Researcher: The target is a DNA alkylation repair protein from an unclassified Sphingobacterium: MPAEKITSKVRIREILEQAKFCWKHQGQNALLMAIHEGLLKKKVSFPLLEFAAREMALWIPENEQLAFTDTLVATKEMGSYVIAGIILQLRLPLHLEQSIQGACTYIVTGDQWYICDIIGERVLGHALVTFPEKTIPLLKQLAKYSDKWIVRAIGVATHYAVKKGLSPKFVEIVFKLLLSLSNATDFHVKKGIG

The starting binder is a nanobody: EVQLLESGGGLVQPGGSLRLSCAASGRILSSGRFAWFRQAPGKERELVSEIFRSGVTHYADSVKGRFTISRDNSKNTLYLQMNSLKPEDTAVYYCNAKVFEDLRIYSYWGQGTLVTVSS

Computed backbone of the complex, before any changes:
């Protein structure tokens, strides 16, 4: 049987209201099951998954959000990384380094190109365009002992930030960083940089 | 420098139990994501179970309900309790740590411990 497709925010809100009810009355395992069955196992576009993530961030307490992203990632569903990425993105203004740490952990432990690109864009790319002065030193530090996925993620983040209007002076700085990484021979690294 | 040392493997009959241990030489268990992998002869290494920094756990479908991952930060040791063992669980089991420190992710592997399940 092909997976059910969800195409509207109205339907997403209905699913999330049920998930919130499950969470309040039956705890975190019931929340995870509701999200897994209602969203993660269904055909849902990335924009609608991002909408769902922003909605959930309104009622999941800040101090429970990182455990929640761990439960999502533990399902190994592609959509879970979209949701986790947005939750980490929403945390960037107050928890920049912590969010980048979480993103890098998910990228490396996930060990898949799509996880790297989904998380890299939404967390590292968003951080770079939004907080370039604070983010660039962190990216330089991350690059010192390059993991193939982390180097790819830096490239993905740069591409995203440039498309979203990163100012020319920061583009120049990040481009120099990418050039210093261009000697990497890993196929996935070259794809991220390219 | 962190080293991981697995122990507790051996020969066991189907239906039996084993408890694997992974002793870490550094104080890393509360700061990283830890996992057990296994590799059967002629097969690729596969994830068996993992435990995230938050304590959230994950299990491969083939072992869910039979295996339990846990950690003891006071002993700096990761465990895998394996119950209701089957011949298809025969493999070398590896401990893996991915630790985020100084804005870098370090990956540490143990040398492996052999588990043989046969009648």
């Amino acid at each position: 049987m092909p997976a059910e497709k969800i195409t509207s925010k109205v339907r997403i809100r209905e699913i999330l209201e049920q998930a919130k009810f499950c969470w309040k009355h039956q705890g975190q395992n019931a929340l995870l099951m509701a999200i897994h069955e209602g969203l993660l196992k269904k055909k849902v576009s990335f924009p609608l998954l991002e909408f769902a993530a922003r909605e959930m961030a309104l009622w999941i307490p800040e101090n429970e959000q990182l455990a929640f992203t761990d439960t999502l990632v533990a399902t190994k569903e592609m959509g879970s990384y979209v949701i986790a990425g947005i939750i980490l993105q929403l945390r960037l203004p107050l928890h920049l380094e912590q969010s980048i740490q979480g993103a890098c952990t998910y990228i490396v432990t996930g060990d898949q190109w799509y996880i790297c690109d989904i998380i890299g864009e939404r967390v590292l790319g968003h951080a770079l365009v939004t907080f370039p002065e604070k983010t660039i030193p962190l990216l330089k530090q991350l690059a010192k002992y390059s993991d193939k996925w982390i180097v790819r993620a830096i490239g993905v983040a740069t591409h995203y930030a440039v498309k979203k209007g990163l100012s020319p002076k920061f583009v120049e700085i990040v481009f120099k960083l990418l050039l210093s990484l261009s000697n990497a021979t890993d196929f996935h690294v070259k794809k991220g940089i390219g | 420098e962190v080293q991981l040392l697995e122990s507790g493997g051996g020969l066991v009959q189907p239906g039996g139990s084993l408890r694997l241990s992974c002793a870490a030489s550094g104080r890393i268990l509360s700061s990283g994501r830890f996992a057990w992998f296994r590799q059967a002869p002629g097969k690729e290494r596969e994830l068996v179970s993992e435990i995230f920094r938050s304590g959230v756990t994950h299990y491969a479908d083939s072992v869910k309900g039979r295996f339990t991952i846990s950690r003891d930060n006071s002993k700096n040791t990761l465990y895998l309790q394996m119950n209701s063992l089957k011949p298809e669980d025969t493999a070398v089991y590896y401990c893996n740590a991915k630790v985020f420190e100084d804005l870098r992710i370090y990956s540490y592997w143990g040398q492996g411990t052999l588990v043989t399940v046969s009648s």

Where does it sit?

Modeller: Its CDR2 lies against target residues A67 to K76, and its CDR3 against helices bearing E97 to T109 and L138 to Y145. Numbering is sequential along each chain, not by an antibody scheme. All structures and binding outcomes here are predicted rather than measured.

Researcher: Binder R104 rests against target Y145. Should R104Y be considered a gain-of-binding mutant?

Modeller: No, it is predicted to bind less well, so the starting design remains the current lead. Tyrosine also meets Y145, leaving the loss unexplained.

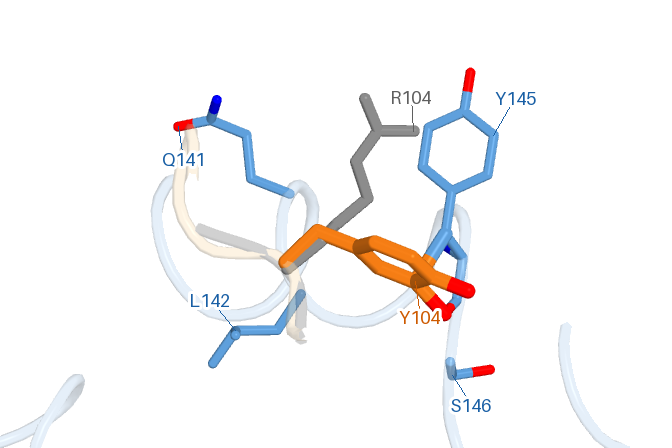
R104Y near target Q141 and Y145, with the old side chain gray, the new one orange and target residues blue. These views use one predicted model apiece and draw its polar contacts as dashes; only those that persist from model to model count as bonds in the text.

Researcher: Binder S31 has no stable contact, while H58 touches target A74 and K76 and hydrogen-bonds to the A74 backbone. Is binding diminished in S31R+H58Y?

Modeller: No, predicted binding is enhanced, and this becomes the current lead. Y58 keeps both neighbours without the hydrogen bond, and binder F52 gains target Y106. R31 finds no lasting partner, so tyrosine's larger ring may be helping, though neither replacement is tested alone.

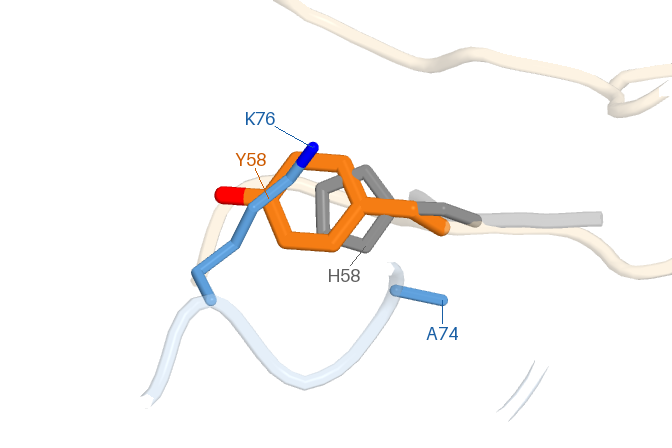
H58Y beside target A74 and K76.

Researcher: With that ring against target A74 and K76 replaced, does Y58K still hold on as well?

Modeller: No, it is expected to hold on far less well, and no reliable pose emerges. Lysine probably sacrifices ring packing while bringing a positive charge near K76.

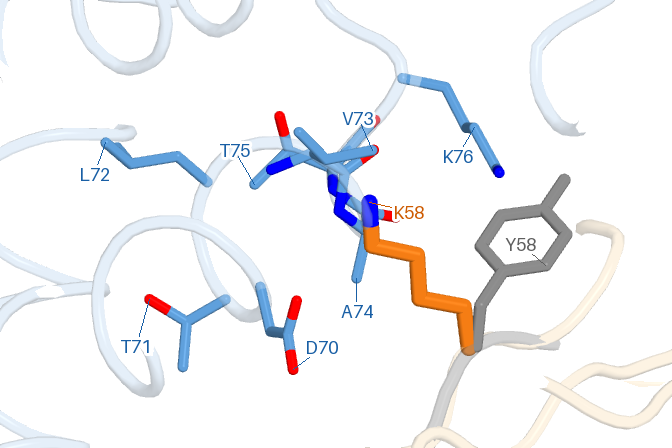
Y58K laid onto the earlier design's pose, beside target D70 through K76.

Researcher: Binder L103 lies among target E97, L138, Q141 and L142. Does L103M weaken the interaction?

Modeller: No, the modelled interaction tightens, and M103 is carried forward. It touches the same four residues, while binder S54 adds a backbone hydrogen bond to target D70. Flexible, unbranched methionine may fit this partly hydrophobic patch better.

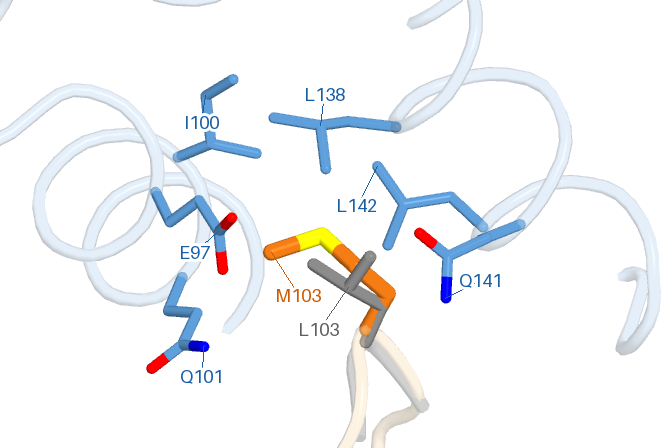
L103M among target E97, L138, Q141 and L142.

Researcher: Besides M103 in that patch, binder F52 covers target D70, V73, A74 and Y106, and F100 meets target Q101, C104 and L142. Would you expect F52Y+F100G+M103A to loosen the hold?

Modeller: Yes, the predicted hold loosens greatly. Y52 loses target Y106 but hydrogen-bonds to K76, G100 only grazes Q101, and A103 makes a backbone-to-backbone hydrogen bond with L142. Binder S54 loses its backbone bond. The new bonds probably cannot repay so much lost hydrophobic packing.

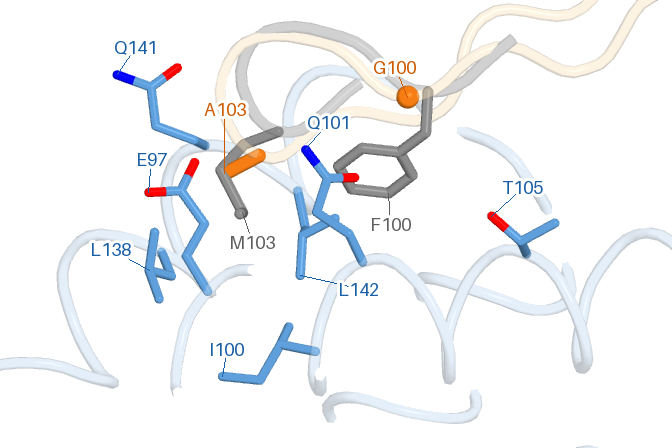
M103A and F100G near target Q101, L138 and L142.

Researcher: Binder S54 touches target A67 and hydrogen-bonds to D70, which F52 also contacts. What's the verdict on F52L+S54A?

Modeller: Unfavourable, with far weaker predicted binding. There is no dependable pose to inspect. Losing the aromatic ring, the hydroxyl or both may undermine CDR2's seat around D70.

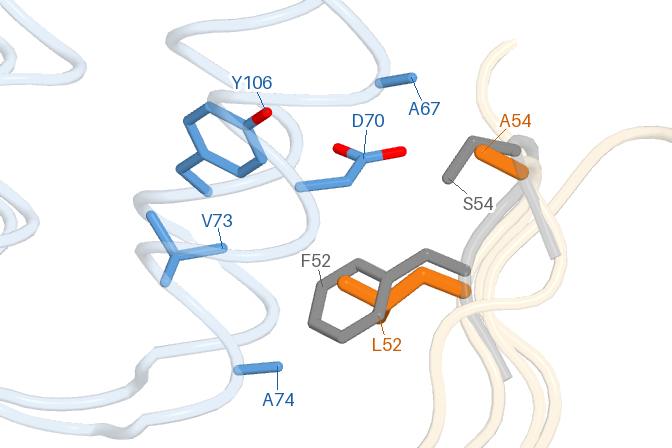
F52L+S54A near target A67, D70, V73 and Y106.

Researcher: Binder E50 forms a salt bridge with target K76, and Y58 leans on A74 and K76. Should E50Q+Y58L be considered a gain-of-binding mutant?

Modeller: No, computed binding falls sharply. L58 keeps both neighbours, but neutral Q50 has no stable partner, and binder S54 loses its backbone bond. The missing salt bridge is a plausible cause, though the lost ring may also matter.

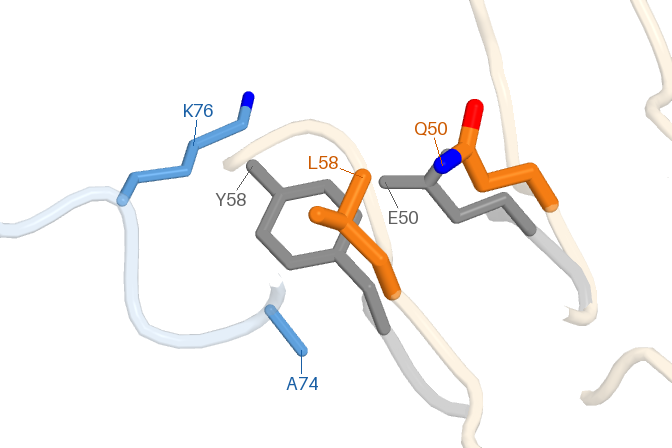
E50Q+Y58L beside target A74 and K76.

Researcher: Binder S54 bonds to target D70, K98 rests on V108 and T109, and D102 brushes Q141. Is binding diminished in S54K+K98W+D102G?

Modeller: Yes, predicted binding is diminished. K54 touches target L66 and A67 without bonding to D70, W98 meets T105, V108 and Y145, and the G102 backbone bonds to Q101. Among other shifts, binder R104 leaves target Y145 and approaches positively charged K144. The lost D70 bonds may contribute, but the three effects cannot be separated.

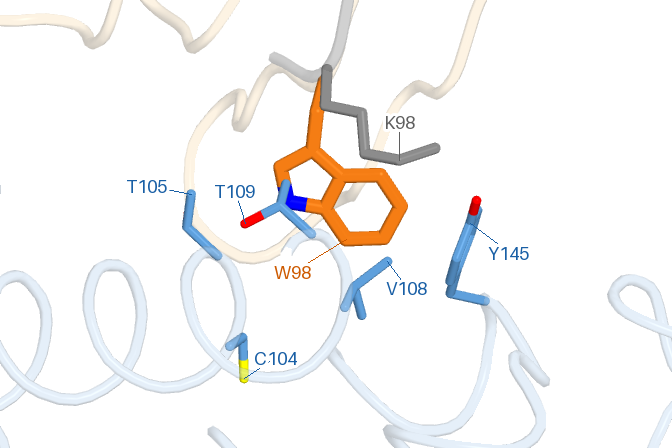
K98W near target T105, V108, T109 and Y145.

Researcher: Binder F52 sits on the target's V73 patch, and F100 on its C104 patch. Does F52M+F100H hold on as well as the current lead?

Modeller: No, its modelled hold is much poorer. M52 retains only target D70 and Y106. H100 hydrogen-bonds to target T105 and the Q101 backbone but leaves C104 and L142, and binder S54 loses its backbone bond. Polar bonds again seem a poor exchange for nonpolar contact.

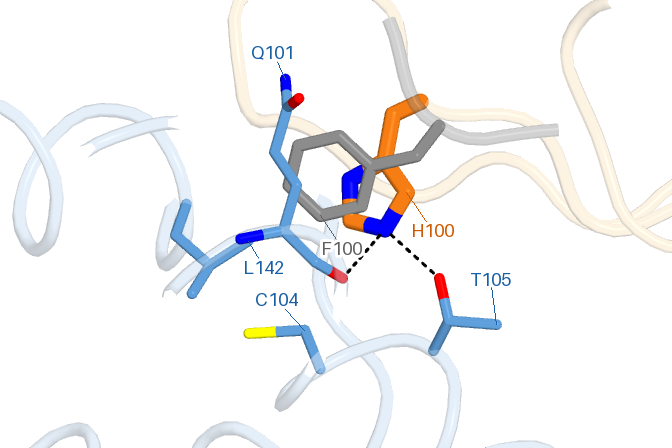
F100H among target Q101, C104, T105 and L142.

Researcher: Binder S54 engages target A67 and D70, K98 touches V108 and T109, and E101 has no regular partner. Does S54T+K98L+E101R weaken the interaction?

Modeller: No, it is predicted to tighten, making this the current lead. T54 keeps a hydrogen bond to target D70 while nestling against L66, A67 and D70. L98 meets T105 and V108, and R101 stays unengaged. Binder M103 gains target I100, F52 loses A74, and R104 shifts from Y145 toward K144. Threonine's extra methyl and leucine's nonpolar side chain may improve packing, but no single replacement can take the credit.

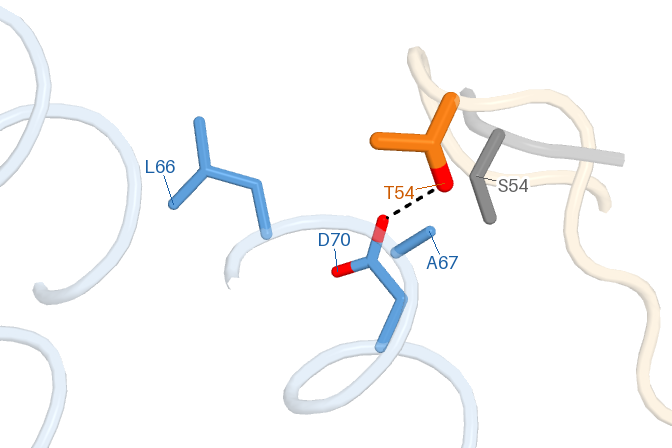
S54T beside target L66, A67 and D70.

Researcher: Binder M103 now spans target E97, I100, Q101, L138, Q141 and L142, while R104 touches Q141 and K144. Would you expect M103E+R104Y to loosen the hold?

Modeller: Yes, the computed hold is far looser. E103 packs only against L138 and lies near negatively charged E97, while Y104 hydrogen-bonds to Q141. Binder I105 loses target L142 and I150. Repulsion and lost packing are likely causes, though R104Y alone is also unfavourable in the starting design.

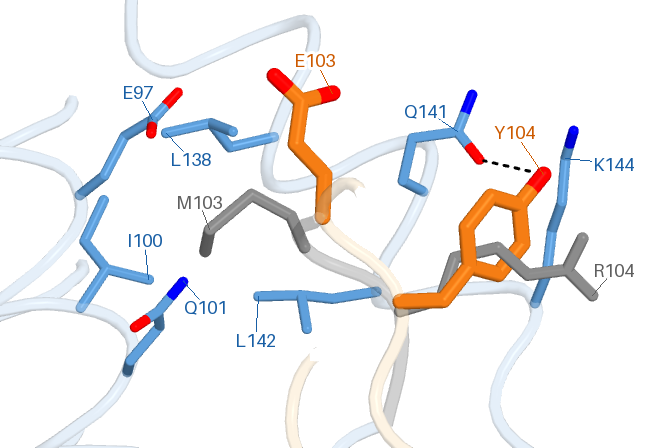
M103E+R104Y near target E97, L138, Q141 and K144.

Researcher: Binder F52 now contacts target D70, V73 and Y106, and F100 contacts Q101 and C104. What's the verdict on F52V+F100R?

Modeller: Unfavourable: predicted binding is much weaker, with no trustworthy pose. Valine may be too short for its patch, and arginine too polar for the other.

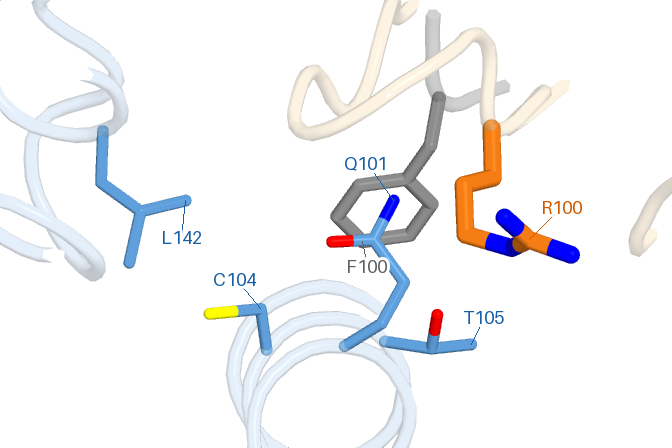
F100R near target Q101, C104, T105 and L142.

Researcher: Binder R33 touches target T105 and T109, T54 bonds to D70, and V56 meets A67, D70 and T71. Should R33E+T54Y+V56Q be considered a gain-of-binding mutant?

Modeller: No, a large loss is predicted. E33 keeps T105 but puts negative charge near D70, Y54 bonds to D70 only through its backbone, and Q56 loses A67. Binder F52 trades target Y106 for A74, which Y58 leaves. Disturbed chemistry around D70 may be responsible.

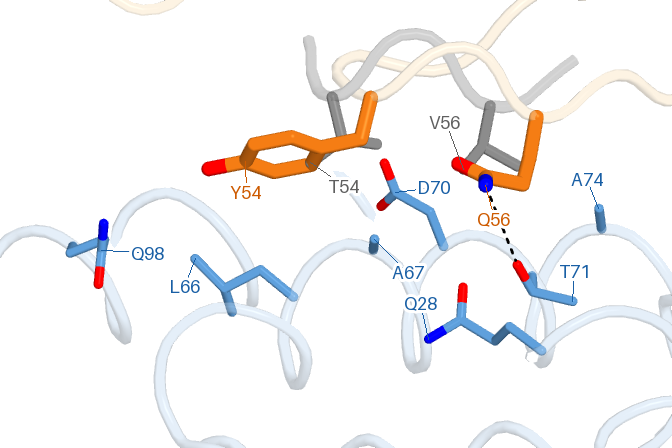
T54Y and V56Q near target L66, A67, D70 and T71.

Researcher: Binder T54 sits against target L66 and A67 as well as bonding to D70. Is binding diminished by T54K alone?

Modeller: Yes, modelled binding is diminished. Lysine keeps L66 and A67 but loses D70, despite their opposite charges. As S54K also suggests, a short hydroxyl side chain seems better placed to reach that carboxylate.

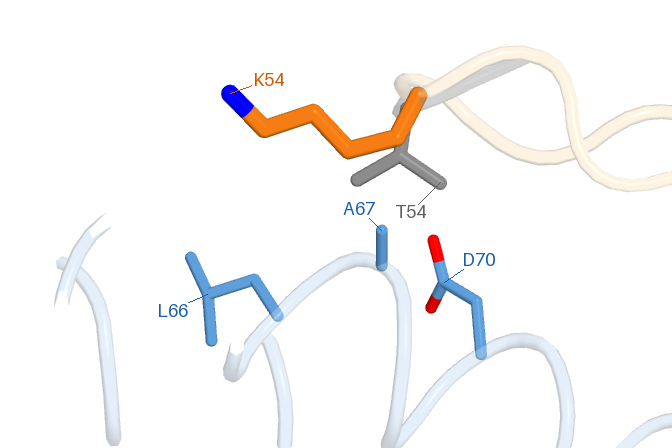
T54K beside target L66, A67 and D70.

Researcher: Binder F52 rests on target D70, V73 and Y106, while the binder's own Y106 skims target Y145. Does F52N+Y106R still hold on as well?

Modeller: No, it is expected to hold on far less well. R106 settles against Y145, but N52 scarcely reaches D70, and binder T54 and V56 lose some packing. Small, polar asparagine probably leaves the ring's space unfilled, though its effect is not isolated.

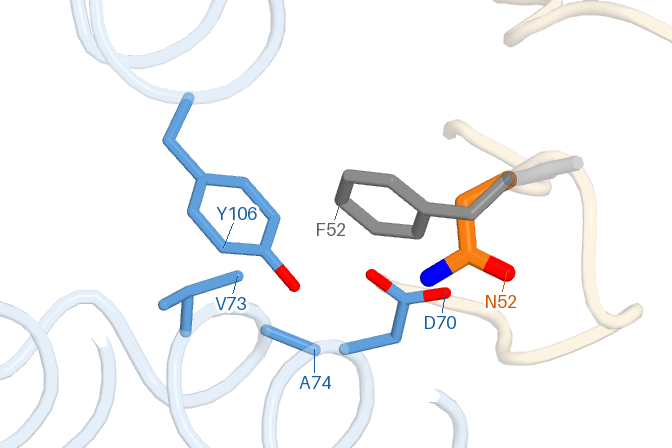
F52N near target D70, V73, A74 and Y106.

Researcher: Which design is best overall?

Modeller: The one carrying S31R+S54T+H58Y+K98L+E101R+L103M, which has a confidently modelled interface and is predicted to bind far better than the start: EVQLLESGGGLVQPGGSLRLSCAASGRILSRGRFAWFRQAPGKERELVSEIFRTGVTYYADSVKGRFTISRDNSKNTLYLQMNSLKPEDTAVYYCNALVFRDMRIYSYWGQGTLVTVSS

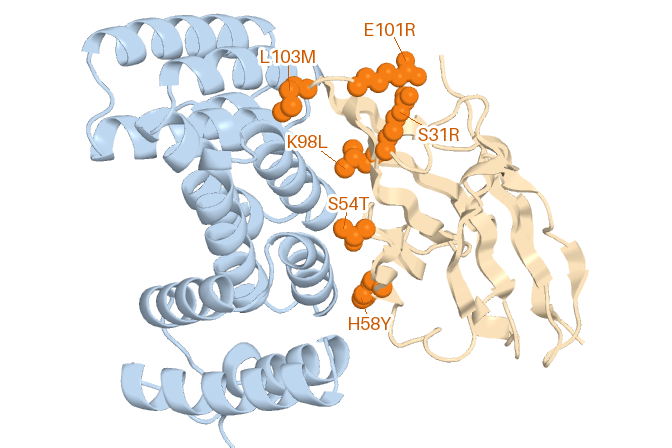
The final complex, with the target pale blue, the binder pale orange and side chains that differ from the start as orange spheres.

Researcher: What does this target want from a binder?

Modeller: In CDR2, the predictions favour glutamate at 50 pairing with target K76, tyrosine at 58 over A74 and K76, phenylalanine at 52 against V73 and Y106, and a small hydroxyl side chain at 54 bonding to D70. In CDR3, they favour nonpolar packing: leucine at 98 on target T105 and V108, phenylalanine at 100 on Q101 and C104, methionine at 103 among I100, L138 and L142, and isoleucine at 105 near I150.

They disfavour lysine at 54 or 58 and tyrosine at 104. Evidence from combined replacements, which is less direct, also argues against giving up either phenylalanine, removing the salt bridge, or placing acidic side chains near target D70 or E97.